Engineer: The target is Patatin-like protein 2 (PNPLA domain) from Oryza sativa subsp. indica: LSIDGGGVRGIIPATILAFLEKELQKLDGPDARIADYFDVVAGTSTGGLLTAMLTAPNENNRPLFAADELAKFYIEHSPSIFPQKNWVLSKIAGTLRMVSGPKYDGKYLHSLLREKLGDTRLDKALTNVVIPTFDIANLQPTIFSKFELKYKPLKNALLSDISISTSAAPTFFPAHYFETKDDNGQTREFNLVDGGVAANNPTLCAM

The starting minibinder is: SHHREEEAKLDRDVAALHDKLGGGDNNEMHSLLWILVKVARRALNNPDASEADKENIRQGIEFFADYYGVSAELILAAA

This is the structural model for those sequences.
Amino acid sequence: LSIDGGGVRGIIPATILAFLEKELQKLDGPDARIADYFDVVAGTSTGGLLTAMLTAPNENNRPLFAADELAKFYIEHSPSIFPQKNWVLSKIAGTLRMVSGPKYDGKYLHSLLREKLGDTRLDKALTNVVIPTFDIANLQPTIFSKFELKYKPLKNALLSDISISTSAAPTFFPAHYFETKDDNGQTREFNLVDGGVAANNPTLCAM
Amino acid sequence: SHHREEEAKLDRDVAALHDKLGGGDNNEMHSLLWILVKVARRALNNPDASEADKENIRQGIEFFADYYGVSAELILAAA
Repeated sequence: LSIDGGGVRGIIPATILAFLEKELQKLDGPDARIADYFDVVAGTSTGGLLTAMLTAPNENNRPLFAADELAKFYIEHSPSIFPQKNWVLSKIAGTLRMVSGPKYDGKYLHSLLREKLGDTRLDKALTNVVIPTFDIANLQPTIFSKFELKYKPLKNALLSDISISTSAAPTFFPAHYFETKDDNGQTREFNLVDGGVAANNPTLCAM
Repeated sequence: SHHREEEAKLDRDVAALHDKLGGGDNNEMHSLLWILVKVARRALNNPDASEADKENIRQGIEFFADYYGVSAELILAAA
């Protein structure tokens, strides 16, 4: 499963997934979830956020969220996560405002994703995942993938940190900083923005 | 097993449909189309499914096709 990003575009794929999951549940039982039908889930930006939430486990190693919960999440929180009011003129809650770009420090999004995803790390994702980001300190793509964690254990980041990083569009949000530590006490610093930066320059990515 | 054979046929049929729809490199559409055809085949070919359930699937096909700018008729025919 691959899910493209692009601000509020995540509402439409999430809505389609919610419809499809309900139909799968009619066929395969009320506990059926989208992640049960794919070996790999991939996405960047809002698609990366959706990827993390679709594959996040509960305490029984089942999907923490139903797809209709994700559709509701995007609808309820989209004005605060992706402030369309930062472009020229917009109406949100009946208020017309001239919006300015990167004034959001990301604290709302971080707190929300931290609340929803908890302390769950990449290695606990229910499927293999591929979530691109871009490291602005090292000027290189940073891809979060469950399968490479045996080779690169310092990439075992919190799903919340990955979700924040992949959706940190430079015009709207600051780069997201965090650190990881491996079992040997080694650390890695991350200074990440939306993976869409790398996709806009395909010479930076292996094709 | 018959399950693996059915999934392999579904994989091939959806790949052909995706190409016929002009999907190209749109992997999001391809993945969602796979589920859509799976649920549509099971629902529309089930004589015990209510007409409301079948109409819900047809509306889901129309919504999908409108969003991706592809033919709903081709999707329905493949179901």

Analyst: Every structure and outcome here is a computed prediction, with no experimental test behind it.

Engineer: Val39, on the binder's helix 2, rests against target Glu23 and Leu24. Hypothetically, would V39Y make binding worse or better?

Analyst: Far worse, by prediction, so valine stays. The binder no longer has a reliable placement, perhaps because tyrosine is too bulky to fit against this target helix.

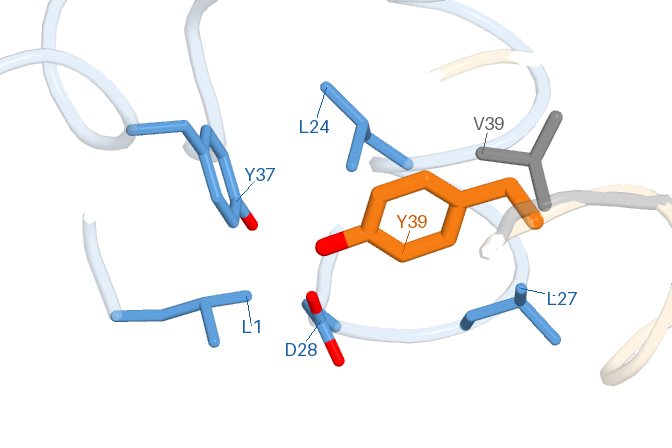
V39Y, with the old side chain gray, the new one orange, and target residues including Leu24, Leu27 and Tyr37 blue. The close-ups each come from a single predicted structure, whose polar contacts are dashed; some don't hold up in repeat predictions, and the text doesn't count them.

Engineer: V39H replaces that same valine, while D53F removes helix 3's salt bridge to target Lys26. True or false: this variant would outperform the starting design.

Analyst: False, it is predicted to underperform badly, and its position is uncertain. Crowding by histidine or loss of the charge pair could be responsible.

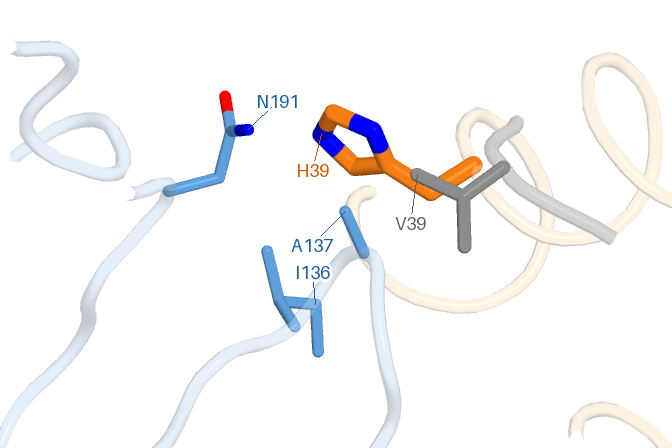
V39H, with target Ile136, Ala137 and Asn191.

Engineer: Binder Glu28, on helix 2, touches target Ser2, Ile3 and Pro13 and hydrogen-bonds to the backbone of Asp4, despite their like charges. How does E28N affect the thermodynamic favorability of binding?

Analyst: Predicted favorability drops sharply, and no clear binding mode emerges. Asparagine removes the repulsion but may be too short to keep those contacts.

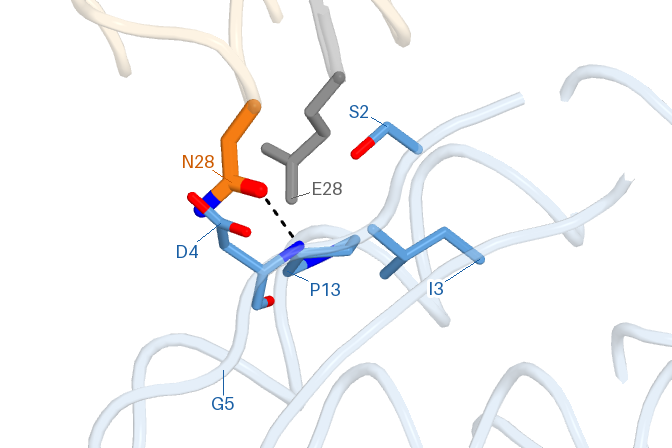
E28N, with target Ser2, Ile3, Asp4 and Pro13.

Engineer: Binder Asn56, on helix 3, only grazes target Phe19, Glu23 and Lys26. Would N56Q worsen or improve binding?

Analyst: It is predicted to worsen it. Glutamine hydrogen-bonds to target Lys26, but binder Arg42 loses its salt bridge to target Asp28. That trade is at most a partial explanation.

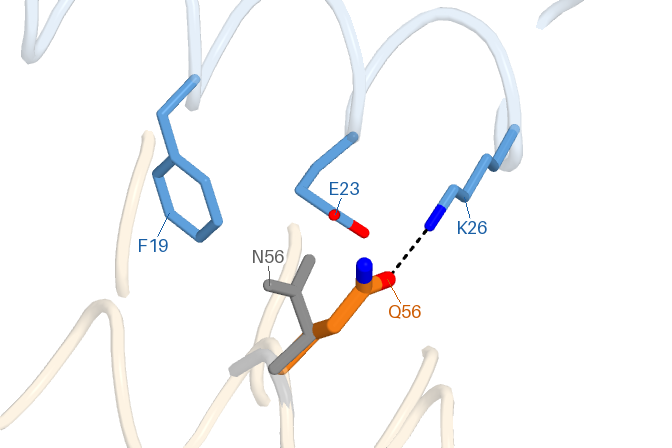
N56Q, with target Phe19, Glu23 and Lys26.

Engineer: Binder Phe63, on helix 3, lies against target Ile16. True or false: F63H would outperform the starting design.

Analyst: True in the predictions, making it the best design so far. His63 holds no lasting target contact. Binder Leu32, Lys38 and Tyr67 gain contacts with target Leu1, Leu27 and Pro13, respectively, while others disappear, including that same Arg42 salt bridge. These shifts don't clearly explain the gain.

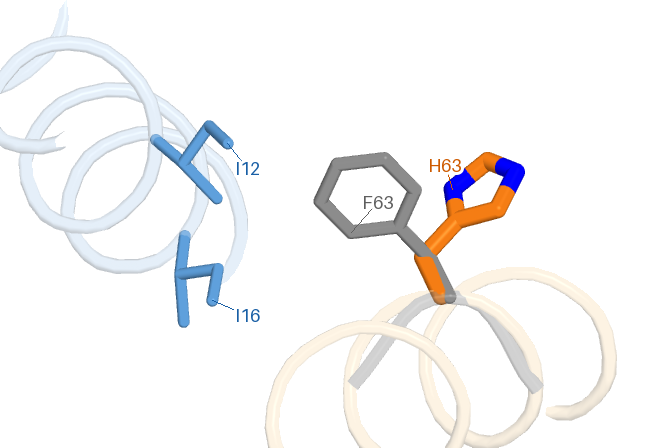
F63H, with target Ile12 and Ile16.

Engineer: With His63 carried forward, helix 2's Asn27 brushes target Ser2, and its Lys38 lies along target Leu24 and Leu27. How do N27T and K38I together affect binding favorability?

Analyst: It is computed to go down. Thr27 meets target Leu204 and binder His63 gains contacts, but Ile38 only skims target Leu27. Losing lysine's long reach may matter, though the mutations' effects can't be separated.

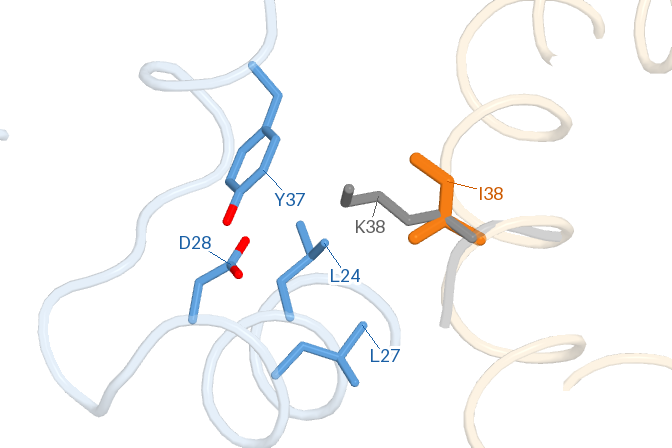
K38I, with target Leu24, Leu27, Asp28 and Tyr37.

Engineer: Would N27L alone, replacing that asparagine near target Ser2, make binding worse or better?

Analyst: Neither, by prediction, so asparagine stays. Leucine also scarcely reaches target Ser2, and probably buries too little surface to help.

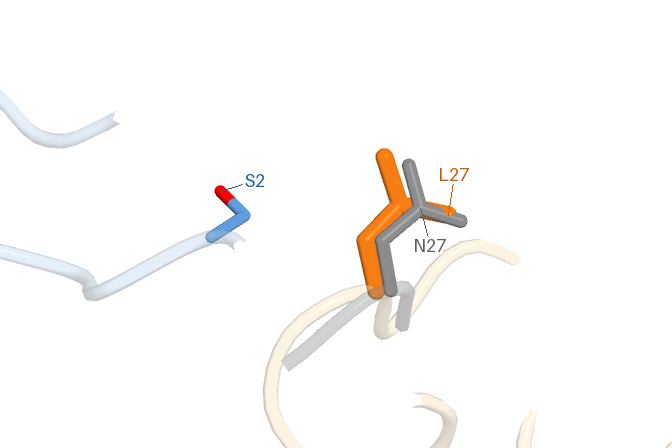
N27L, with target Ser2.

Engineer: Binder Tyr67, on helix 3, covers target Ile12, Pro13 and Ile16. True or false: Y67F would outperform the best design so far.

Analyst: False, they are predicted to roughly tie, and tyrosine stays. Phenylalanine touches the same residues, suggesting that the hydroxyl adds little here.

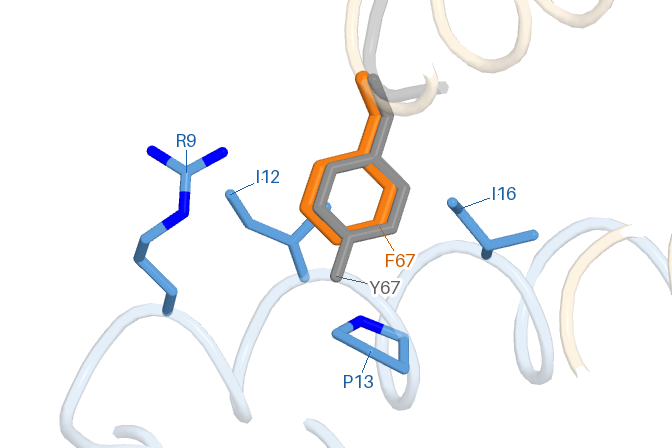
Y67F, with target Arg9, Ile12, Pro13 and Ile16.

Engineer: Binder Phe64, also on helix 3, lightly touches target Ile16. What does F64W do to binding favorability?

Analyst: It falls steeply in the predictions, leaving no dependable pose. The larger ring might disrupt packing between the binder's own helices.

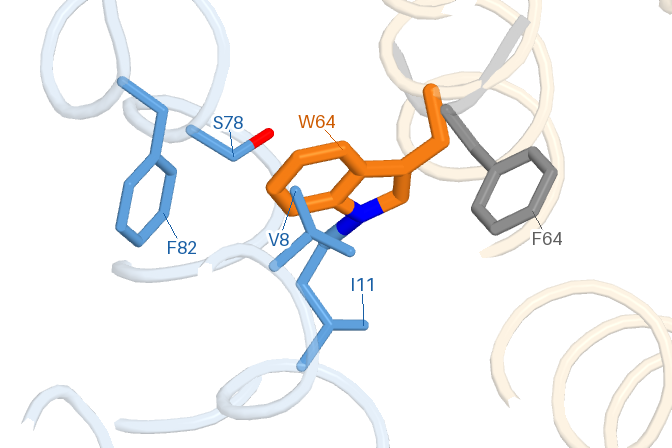
F64W, with target Val8, Ile11, Ser78 and Phe82.

Engineer: Back at binder Asn27, with its faint contact to target Ser2, would N27S make binding worse or better?

Analyst: Worse, as modelled. Ser27 hydrogen-bonds to target Thr203, but binder Glu28 loses its packing against target Ser2 and Ile3. That may outweigh the contacts gained along helix 2 in this variant.

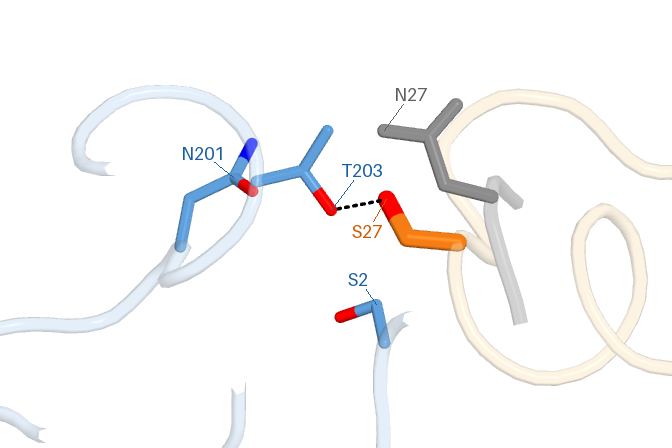
N27S, with target Ser2, Asn201 and Thr203.

Engineer: Binder Ile35, on helix 2, nestles among target Leu20, Leu24 and Phe38. True or false: I35R would beat the best design so far.

Analyst: False, predicted binding is far worse, and the binder can't be placed with confidence. Burying a charge in that hydrophobic patch is probably costly.

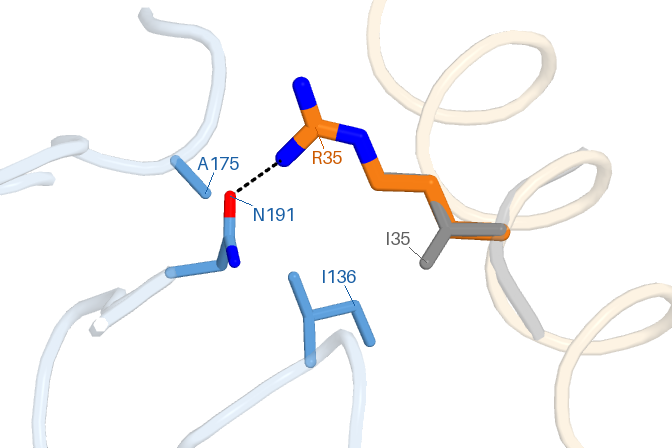
I35R, with target Ile136, Ala175 and Asn191.

Engineer: How does I35L, replacing the same isoleucine in that patch, affect binding favorability?

Analyst: Predicted favorability rises greatly, and this becomes the best design so far. Leu35 keeps those contacts and adds target Tyr37. Binder Ser31 regains a hydrogen bond to the target's Ser2 backbone, and binder Leu32 again meets target Ile16. Leucine branches farther from the backbone and favors helices, so it may seat helix 2 better.

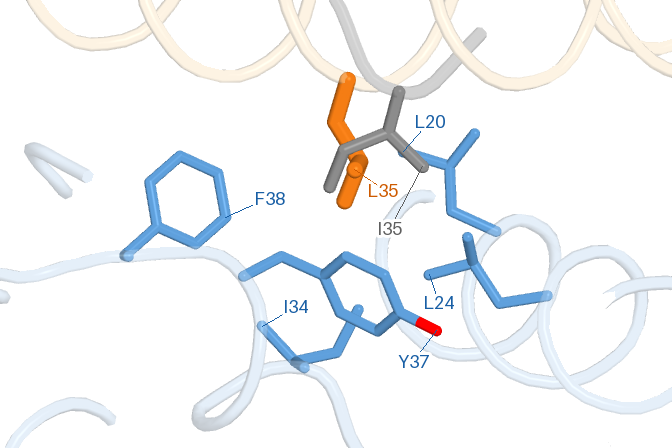
I35L, with target Leu20, Leu24, Tyr37 and Phe38.

Engineer: With Leu35 in place, binder His63 still lacks a stable partner, while Tyr67 touches target Ile12 and hydrogen-bonds to target Arg9. Would H63F with Y67S make binding worse or better?

Analyst: Slightly better, by prediction, and both carry forward. The restored Phe63 contacts target Thr15 and Ile16, Ser67 hardly reaches target Ile12, and binder Glu28 gains a salt bridge to target Arg9. Removing tyrosine may free that arginine, but neither mutation can take the credit alone.

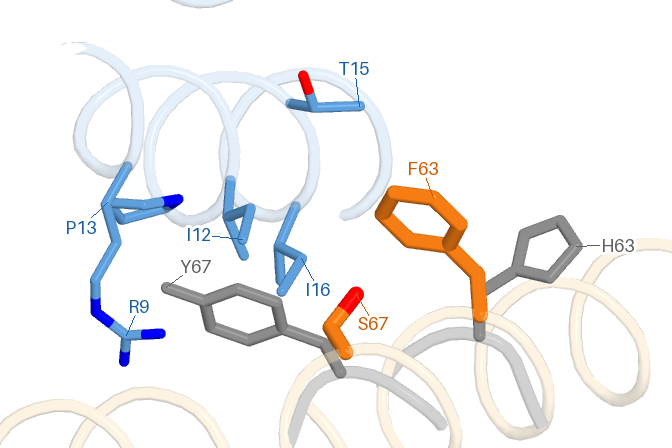
H63F and Y67S, with target Arg9, Ile12, Thr15 and Ile16.

Engineer: On helix 2, Asn27 now skims target Ser2, Asn201 and Thr203, and Trp34 leans on target Phe38. True or false: N27S with W34R would outperform the best design so far.

Analyst: False, a near tie is predicted, and neither is kept. Ser27 grazes target Ser2, Arg34 finds no steady partner, and binder Glu28 loses its salt bridge. The contacts don't explain why these losses cost so little.

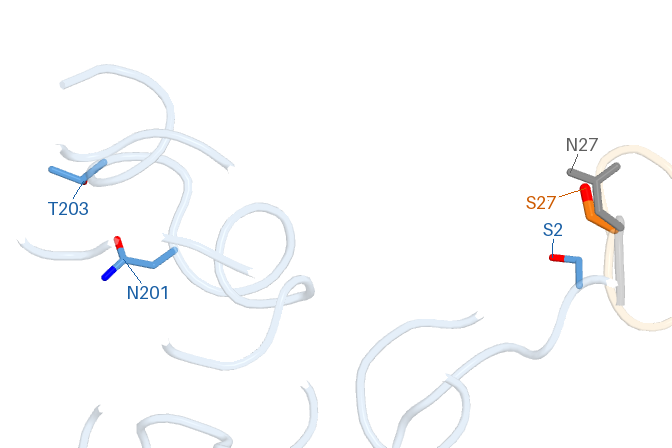
N27S, with target Ser2, Asn201 and Thr203.

Engineer: Binder Glu28 engages target Ser2, Ile3, Asp4, Arg9 and Pro13, while Leu36, on the same helix, touches target Leu20. How is binding favorability affected by E28Y with L36Y?

Analyst: It is expected to plunge, with no trustworthy arrangement of the complex. Either ring could crowd the interface, and losing glutamate's polar contacts may contribute.

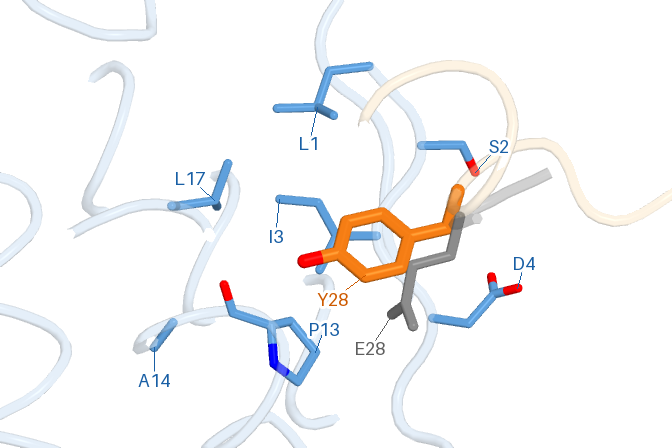
E28Y, with target Ser2, Ile3, Asp4 and Pro13.

Engineer: Binder Ala16, on helix 1, has no persistent target contact, and Ile57, on helix 3, touches target Glu23. Would A16E with I57M make binding worse or better?

Analyst: Predicted binding is about the same, so neither carries forward. Glu16 stays unengaged, Met57 adds target Phe19, and binder Asn56 hydrogen-bonds to target Glu23. Losses along helix 2, including Glu28's salt bridge, may offset those gains.

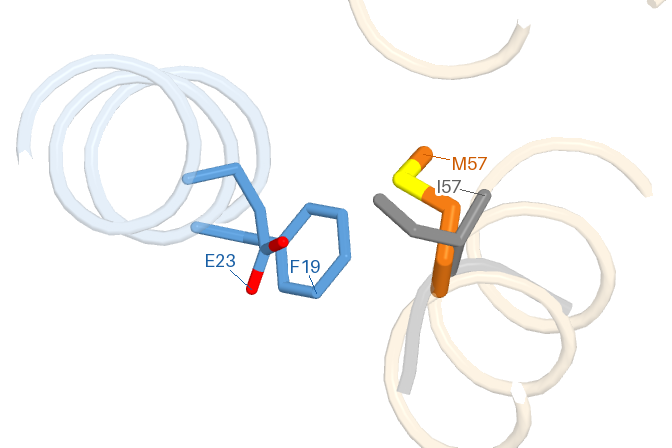
I57M, with target Phe19 and Glu23.

Engineer: Binder Asn56 still sits at the edge of target Phe19, Glu23 and Lys26. True or false: N56I would outperform the best design so far.

Analyst: False, the predictions put them about level, so asparagine stays. Isoleucine makes the same glancing contacts, probably too slight to reward a hydrophobic side chain. Binder Asp53 loses its salt bridge to target Lys26 without evident cost.

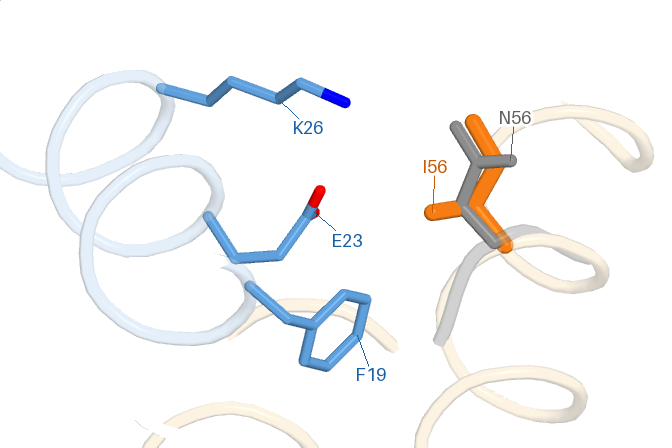
N56I, with target Phe19, Glu23 and Lys26.

Engineer: Which design is best overall?

Analyst: The one carrying I35L and Y67S, with position 63 back to phenylalanine. It is predicted to bind far better than the start, with a confidently modelled interface: SHHREEEAKLDRDVAALHDKLGGGDNNEMHSLLWLLVKVARRALNNPDASEADKENIRQGIEFFADSYGVSAELILAAA

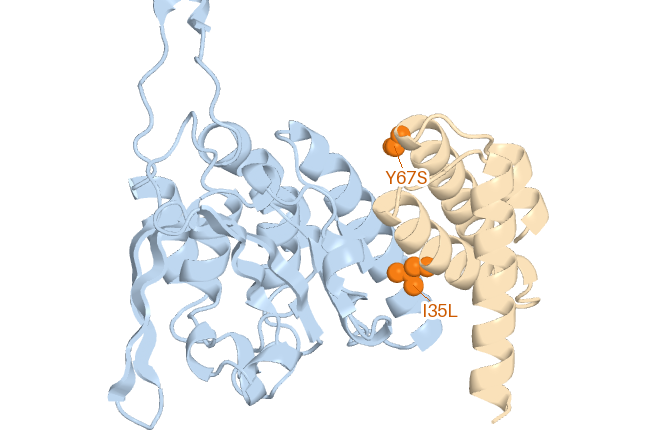
The final complex, with the target pale blue, the binder pale orange, and the changed side chains Leu35 and Ser67 as orange spheres.

Engineer: What does this target want from a binder?

Analyst: The predictions favor a helix that lays aliphatic side chains along the target's hydrophobic surface around Ile16, Leu20, Leu24 and Phe38. Binder Leu32, Leu35, Leu36 and Val39 form that core, and leucine at 35 is the clearest single gain. At one end, glutamate at binder position 28 reaches the target's Asp4 backbone and Arg9, while binder Ser31 hydrogen-bonds to the target's Ser2 backbone. At the other, binder Arg42 and Asp53 form salt bridges that appear less essential.

Helix 3 adds the aromatic Phe63, Phe64 and Tyr68 around target Ile16, although histidine also serves at 63, and serine suffices at 67 alongside Phe63. None of the mutations at binder positions 27 and 56 helps, even when it adds a hydrogen bond. Above all, the predictions favor avoiding rings at binder position 39, a charged side chain like arginine at 35, tryptophan at 64, and the loss of glutamate at 28.